Designing a minibinder against acylphosphatase

A phenylalanine on a helix of acylphosphatase from Bacillaceae marks the site considered here. With a neighboring alanine and methionine, it forms a nonpolar patch bordered by lysines.

Target sequence: MDRYGLIVEGRVQGVGFRTFVEQIGHRHNMTGTVRNLTNGNVQVEVQGEKKAFAMFMSDLKQGNHFSHITAIQTEELDVKKDERRFRIVY

Starting binder, 65 residues: RKSKLKSLLLGTKDMFILFDENNNFVYAIREGDYFYIYLPSGKIVKVPADTPFEEIEKIIEELLQ

This is the structural model for those sequences.
């Protein structure tokens, strides 16, 4: 069980990207959050098993039809034991 | 000559996530005495857990050719 923080850069706001991230989080049985930042980036926190995270990152890197990712910054975070959902946060 | 692979995950000892410009996606997970390398083809290759990252990267590049 690991937790990662991501900052996703590119054309990622106003294009359904947060909903896409929530969907792939659920697809891979992961918990966490996704939110828009005021600078135009998207912040993701994602938690689960290592293999699930690898699959999540593969789907994230591909994106949806409307988004274009130019960079992803990744950091390791402390695990949250009480988190049970992947949610969009405002 | 530099590797065509880019890392999405830095600073961990137990996992590597690598990709290239063609959306080839490879990850390696340490389990016990081995890293297990998961290739886009579905093939799994194992190497000793003490294999340096630079050597793992070269092995993956050769396997993707």
């Amino acid at each position: 069980m690991d937790r990662y923080g991501l900052i996703v850069e590119g054309r990622v706001q106003g294009v359904g990207f947060r909903t896409f991230v929530e969907q792939i989080g659920h697809r891979h049985n992961m918990t966490g959050t996704v939110r828009n930042l005021t600078n135009g980036n998207v912040q993701v926190e994602v938690q689960g098993e290592k293999k699930a995270f690898a699959m999540f990152m593969s789907d994230l890197k591909q994106g949806n039809h409307f988004s274009h990712i130019t960079a992803i910054q990744t950091e390791e975070l402390d695990v949250k034991k009480d988190e049970r959902r992947f949610r969009i946060v405002y | 000559r530099k590797s065509k692979l880019k890392s999405l995950l830095l600073g961990t000892k137990d996992m590597f996530i690598l990709f290239d410009e063609n959306n080839n996606f490879v990850y390696a997970i340490r389990e016990g005495d081995y890293f297990y390398i998961y290739l886009p083809s579905g093939k799994i290759v194992k190497v000793p857990a003490d294999t340096p990252f630079e050597e793992i990267e070269k092995i993956i590049e050769e396997l993707l050719q």

That phenylalanine is target Phe53, and the binder faces it with a beta sheet. All complexes here are computed models, so every binding outcome is a prediction rather than a measurement. Each step makes substitutions in the baseline, the best binder so far.

1. Phe25 goes to Tyr, Tyr27 to Ser and Ile29 to Glu. The original residues line the binder's third strand and cover target Lys50, Lys51, Ala54, Met55, Met57 and Ser58. The calculation strongly disfavors the variant and finds no reliable placement for it. Losing nonpolar surface along the helix probably outweighs any attraction between glutamate and the lysines.

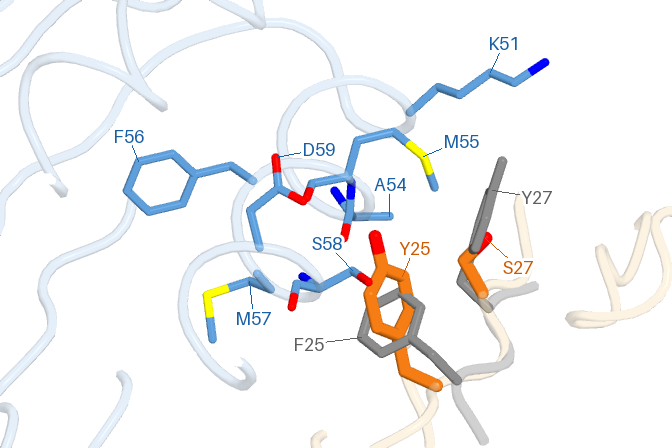
Phe25 to Tyr and Tyr27 to Ser, with old side chains gray, new ones orange, and target residues, including Lys51, Ala54 and Ser58, blue. The close-ups each come from a single predicted structure, whose polar contacts are dashed; the text goes by what most predictions agree on, which may be fewer bonds.

2. Leu9 becomes Phe, Met15 becomes Ile, Ile17 becomes Met and Tyr27 becomes Phe. The first three meet at target Phe53, while Tyr27 lies against target Lys51, Ala54 and Met55. This combination is disfavored. Its docking is uncertain although every replacement is nonpolar, which suggests that shape matters too.

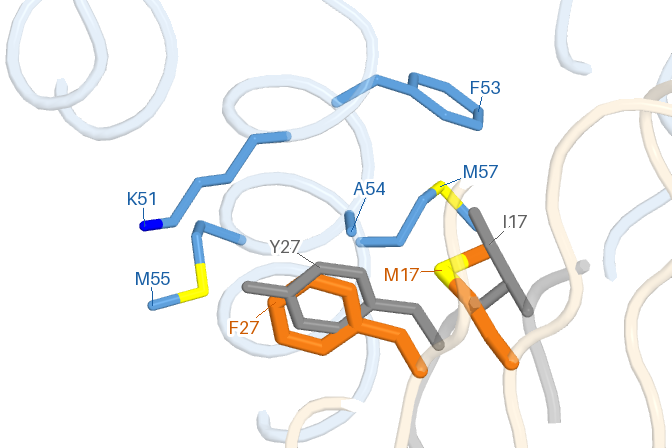
Ile17 to Met and Tyr27 to Phe, beside target Lys51, Phe53 and Ala54.

3. Leu9 changes to Gln, Ile17 to Thr, Phe19 to Leu and Phe25 to Met. Their target partners include Tyr4, Phe53, Ala54, Met57 and Lys61. The result is heavily disfavored, and no dependable complex emerges. Polar groups facing Phe53 would plausibly give up water without gaining hydrogen bonds.

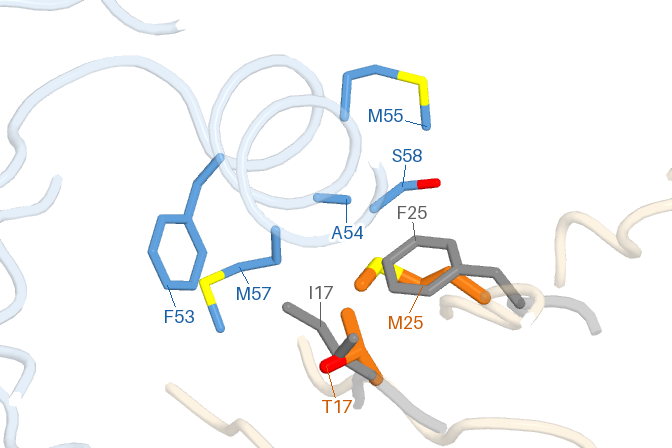
Phe25 to Met and Ile17 to Thr, near target Phe53, Met57 and Ser58.

4. Leu8 goes to Tyr, Asp14 to Ile and Tyr27 to Phe. The Leu8 backbone hydrogen-bonds to target Thr74, Asp14 reaches from a loop to target Lys50, and Tyr27 rests on the helix. The calculation disfavors this set by a wide margin. The binding geometry is unresolved, but removing a negative charge beside a lysine may contribute.

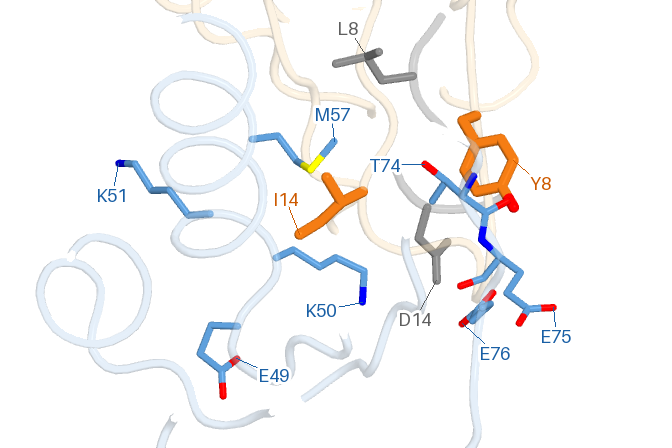
Leu8 to Tyr and Asp14 to Ile, with target Lys50 and Thr74.

5. Leu8 becomes Ser, Phe19 becomes Tyr, Phe25 becomes Leu and Tyr27 becomes Trp. Leu8 bonds to target Thr74, and the three rings span the target helix from Lys51 to Lys61. The variant is strongly disfavored and cannot be placed with confidence. Reshaping all three rings at once may spoil the fit.

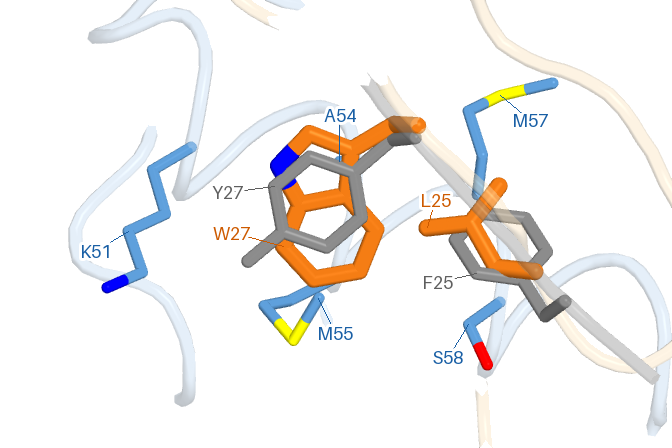
Phe25 to Leu and Tyr27 to Trp, opposite target Ala54, Met55 and Ser58.

6. Leu8 changes to Val, Phe25 to Leu, Thr51 to Leu and Gln65 to Asn. Leu8 bonds to target Thr74, Phe25 covers target Ala54, Met57 and Ser58, and the other two lack stable contacts. The calculation is essentially indifferent, so the starting design remains the baseline. The binder shifts, with Leu25 meeting target Ala54, Met55 and Ser58. Leu10 gains target Tyr4, while positions 8 and 9 lose their partners, so gains and losses may cancel.

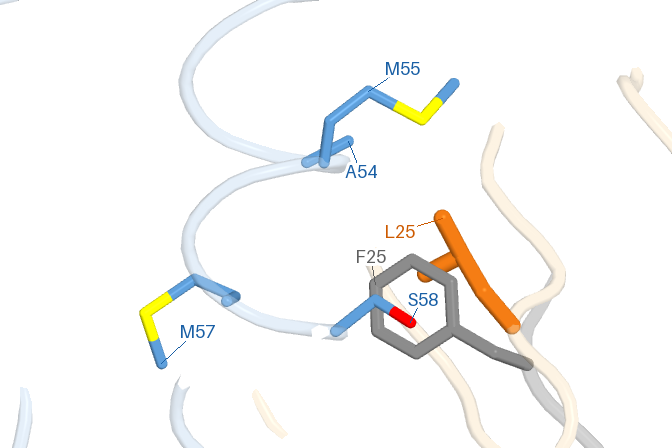
Phe25 to Leu, among target Ala54, Met55, Met57 and Ser58.

7. Ser3 goes to Ile, Leu10 to Tyr, Thr12 to Ser and Phe25 to Leu. Ser3 and Leu10 have no lasting contacts, Thr12 grazes target Glu76, and Phe25 sits on the helix. This variant is favored by the calculation and becomes the baseline. From the first strand, Tyr10 packs against target Tyr4, Phe53 and Thr74 and hydrogen-bonds to Glu76. The binder shifts, moving Leu9 onto target Met57 and Lys61, with Leu25 and Phe19 against target Ser58. Since Leu25 also appears in steps that bring no gain, the new ring is the likelier cause, though it is not tested alone.

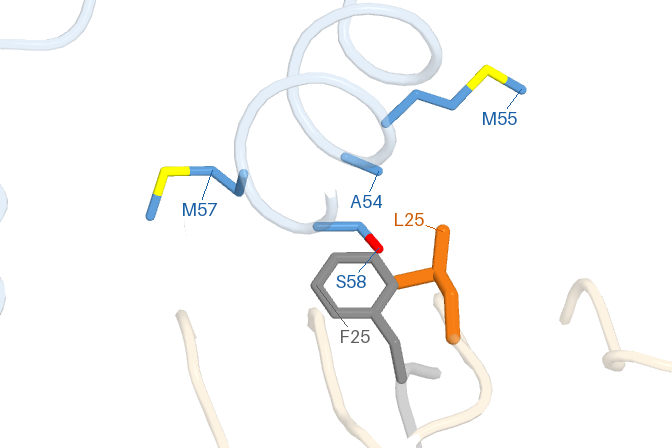
Phe25 to Leu, facing target Ala54, Met55, Met57 and Ser58.

8. Tyr10 becomes Gln, Asp14 becomes Glu, Ile17 becomes Val and Phe19 becomes Tyr. Tyr10 and Ile17 share target Phe53, Asp14 brushes target Lys50, and Phe19 touches target Ser58 and Lys61. The calculation strongly disfavors the set, leaving its placement uncertain. Removing a ring and shortening the isoleucine probably uncovers the nonpolar patch.

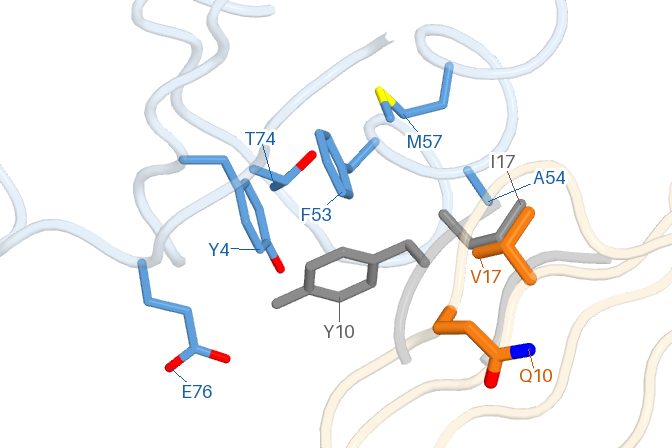
Tyr10 to Gln and Ile17 to Val, around target Tyr4, Phe53 and Met57.

9. Met15 changes to Leu, Ile44 to Val, Asp50 to Ser and Glu57 to Met. Only Met15, on the second strand, steadily touches the target, at Lys50, Phe53 and Ala54. The variant is favored, and all four substitutions carry forward. Leu15 keeps target Lys50 and Phe53 and adds nothing, so contacts do not explain the gain. Leucine's lower flexibility might help, as might changes elsewhere in the binder.

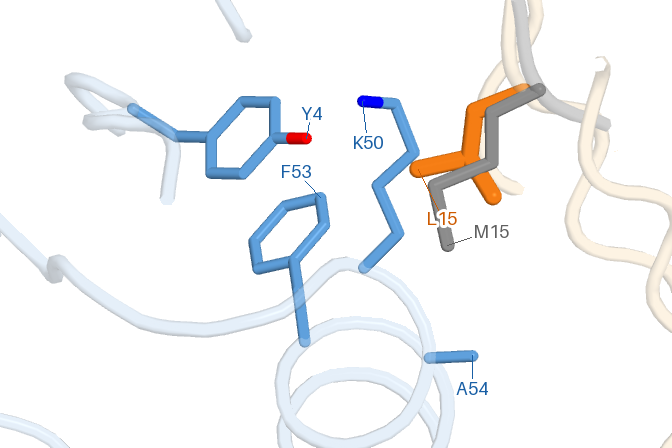
Met15 to Leu, beside target Lys50, Phe53 and Ala54.

10. Ser12 returns to Thr, Leu15 returns to Met and Ile17 goes to Leu. Ser12 skims target Glu76, Leu15 meets target Lys50 and Phe53, and Ile17 covers target Phe53, Ala54 and Met57. The combination is sharply disfavored. All three positions keep their partners, while Leu9 gains target Ile72 and Leu25 loses target Met55, which hardly explains so large a drop. Isoleucine's branching may fit better at 17, but the reversions could also matter.

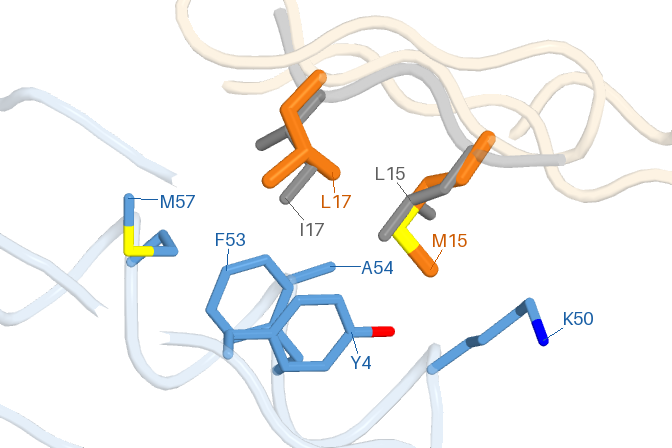
Ile17 to Leu and Leu15 to Met, near target Lys50, Phe53 and Met57.

11. Tyr10 becomes Phe, Gly11 becomes Lys, Asn23 becomes Asp and Ala28 becomes Gly. Of these, only Tyr10 engages the target, at Tyr4, Phe53, Thr74 and Glu76. Neither favored nor disfavored to any clear degree, the variant is not kept. Phe10 preserves the packing without the hydrogen bond, and Asp23 just reaches target Lys61. The ring therefore seems more important than its hydroxyl.

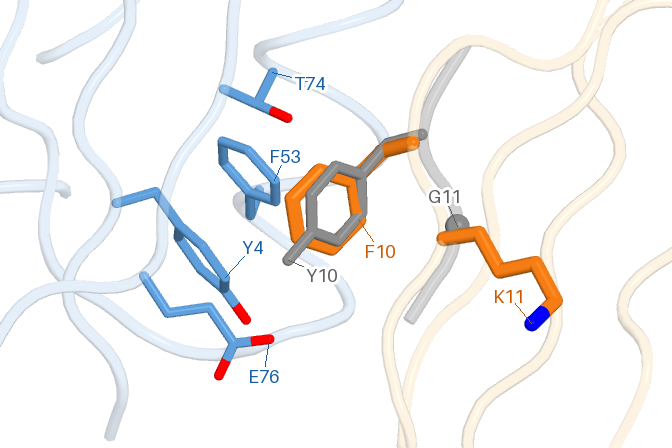
Tyr10 to Phe and Gly11 to Lys, with target Tyr4, Phe53, Thr74 and Glu76.

12. Ser12, Leu15 and Phe19 all change to Tyr. On the target, the first lies near Glu76, the second on Lys50 and Phe53, and the third on Ser58 and Lys61. The calculation heavily disfavors this design and gives no trustworthy arrangement. Crowding at position 15 is one possible reason.

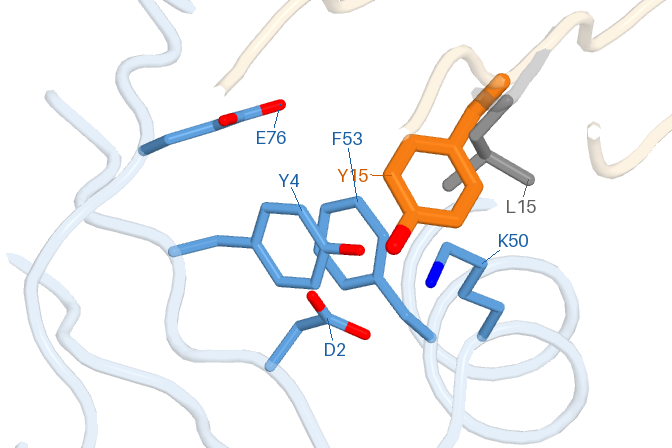
Leu15 to Tyr, near target Tyr4, Lys50 and Phe53.

13. Arg1 goes to Ser, Phe19 to Ser and Leu63 to Asn. Phe19 leans on target Ser58 and Lys61, while the others have no regular partner. The calculation favors the variant, making it the baseline. None of the new residues holds a target contact, so the gain has no evident source at the interface. The ring at 19 appears dispensable here.

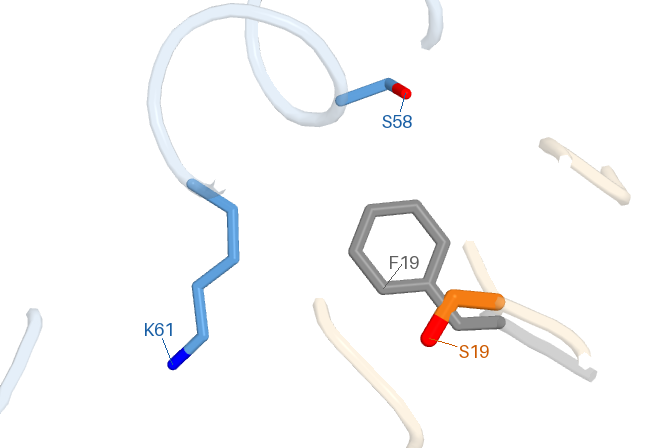
Phe19 to Ser, opposite target Ser58 and Lys61.

14. Leu9 becomes His, Ile17 becomes Val and Leu25 becomes Gln. Together they cover target Phe53, Ala54, Met55, Met57, Ser58 and Lys61. This set is strongly disfavored, with no settled binding mode. Smaller or more polar side chains probably match this largely nonpolar face poorly.

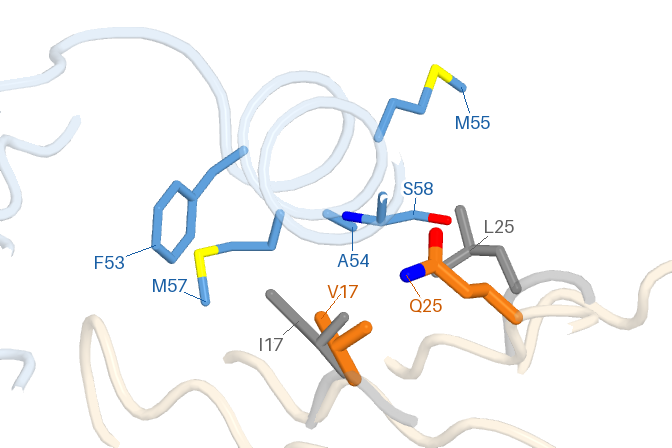
Leu25 to Gln and Ile17 to Val, along target Phe53, Ala54 and Ser58.

15. Leu9 and Leu15 each change to Val, Tyr27 to Glu and Ile29 to Thr. Each original residue touches a target lysine, among Lys50, Lys51 and Lys61. The variant is disfavored by a large margin, and its docking is unclear. The lysines may serve mainly as packing surfaces through their carbon chains, which an opposite charge would not make up for uncovering.

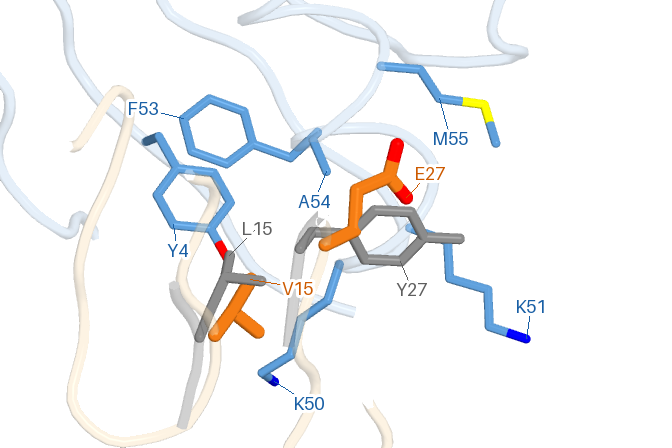
Tyr27 to Glu and Leu15 to Val, beside target Lys50, Lys51 and Phe53.

16. Leu15 goes to Phe, Leu25 to Ala, Ile29 to Gly and Tyr38 to His. The first three follow the target helix from Lys50 to Ser58, whereas Tyr38 has no stable contact. The calculation strongly disfavors them and yields no convincing complex. Alanine and glycine likely remove packing, and glycine may also loosen the strand.

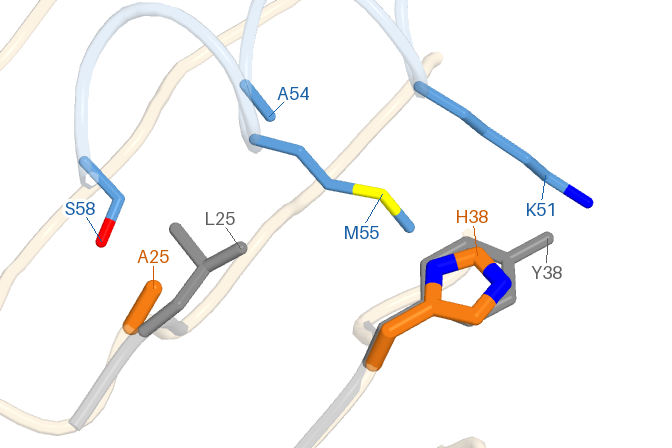
Leu25 to Ala and Tyr38 to His, with target Ala54, Met55 and Ser58.

17. Leu9 becomes Ser, Asn23 becomes His, Tyr27 becomes Met and Tyr38 becomes Trp. Leu9 contacts target Met57 and Lys61, Asn23 grazes target Gln62, Tyr27 covers target Lys51 and Ala54, and Tyr38 lacks a steady partner. The design is heavily disfavored and has no reliable placement. Lost packing at 9 and 27 is a reasonable explanation.

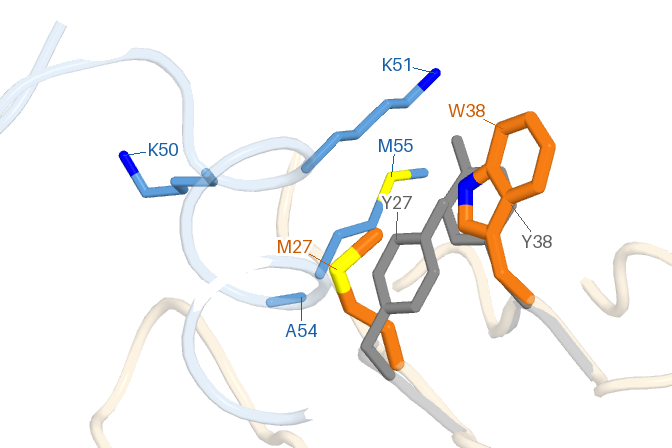
Tyr27 to Met and Tyr38 to Trp, with target Lys51 and Ala54.

The best design is the one from step 13, which combines the substitutions of steps 7, 9 and 13. The calculation strongly favors it over the start and models its interface confidently.

Final binder: SKIKLKSLLYGSKDLFILSDENNNLVYAIREGDYFYIYLPSGKVVKVPASTPFEEIMKIIEENLQ

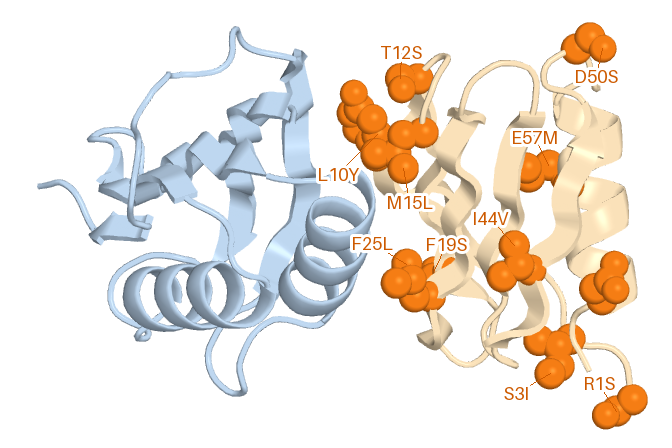
The final complex, with the target pale blue, the binder pale orange, and side chains that differ from the start as orange spheres.

Against this target, the predictions favor a sheet that lays mostly nonpolar side chains along the helix. Around target Phe53, they favor an aromatic ring at binder position 10, leucine at 15 and isoleucine at 17. The hydrogen bond from Tyr10 to target Glu76 appears optional. Binder Leu9 and Leu25 extend the cover over target Met55, Met57, Ser58 and Lys61, while binder Tyr27 and Ile29 take the end bearing target Lys50 and Lys51. Position 19 can be small and polar.

The predictions disfavor designs that shrink the packing residues to very small side chains or make them polar or acidic, even beside lysines. Every design replacing Leu9, Ile17, Tyr27 or Ile29 is disfavored, including those with conservative replacements. Because substitutions always come in groups, these preferences are inferred from patterns across the steps.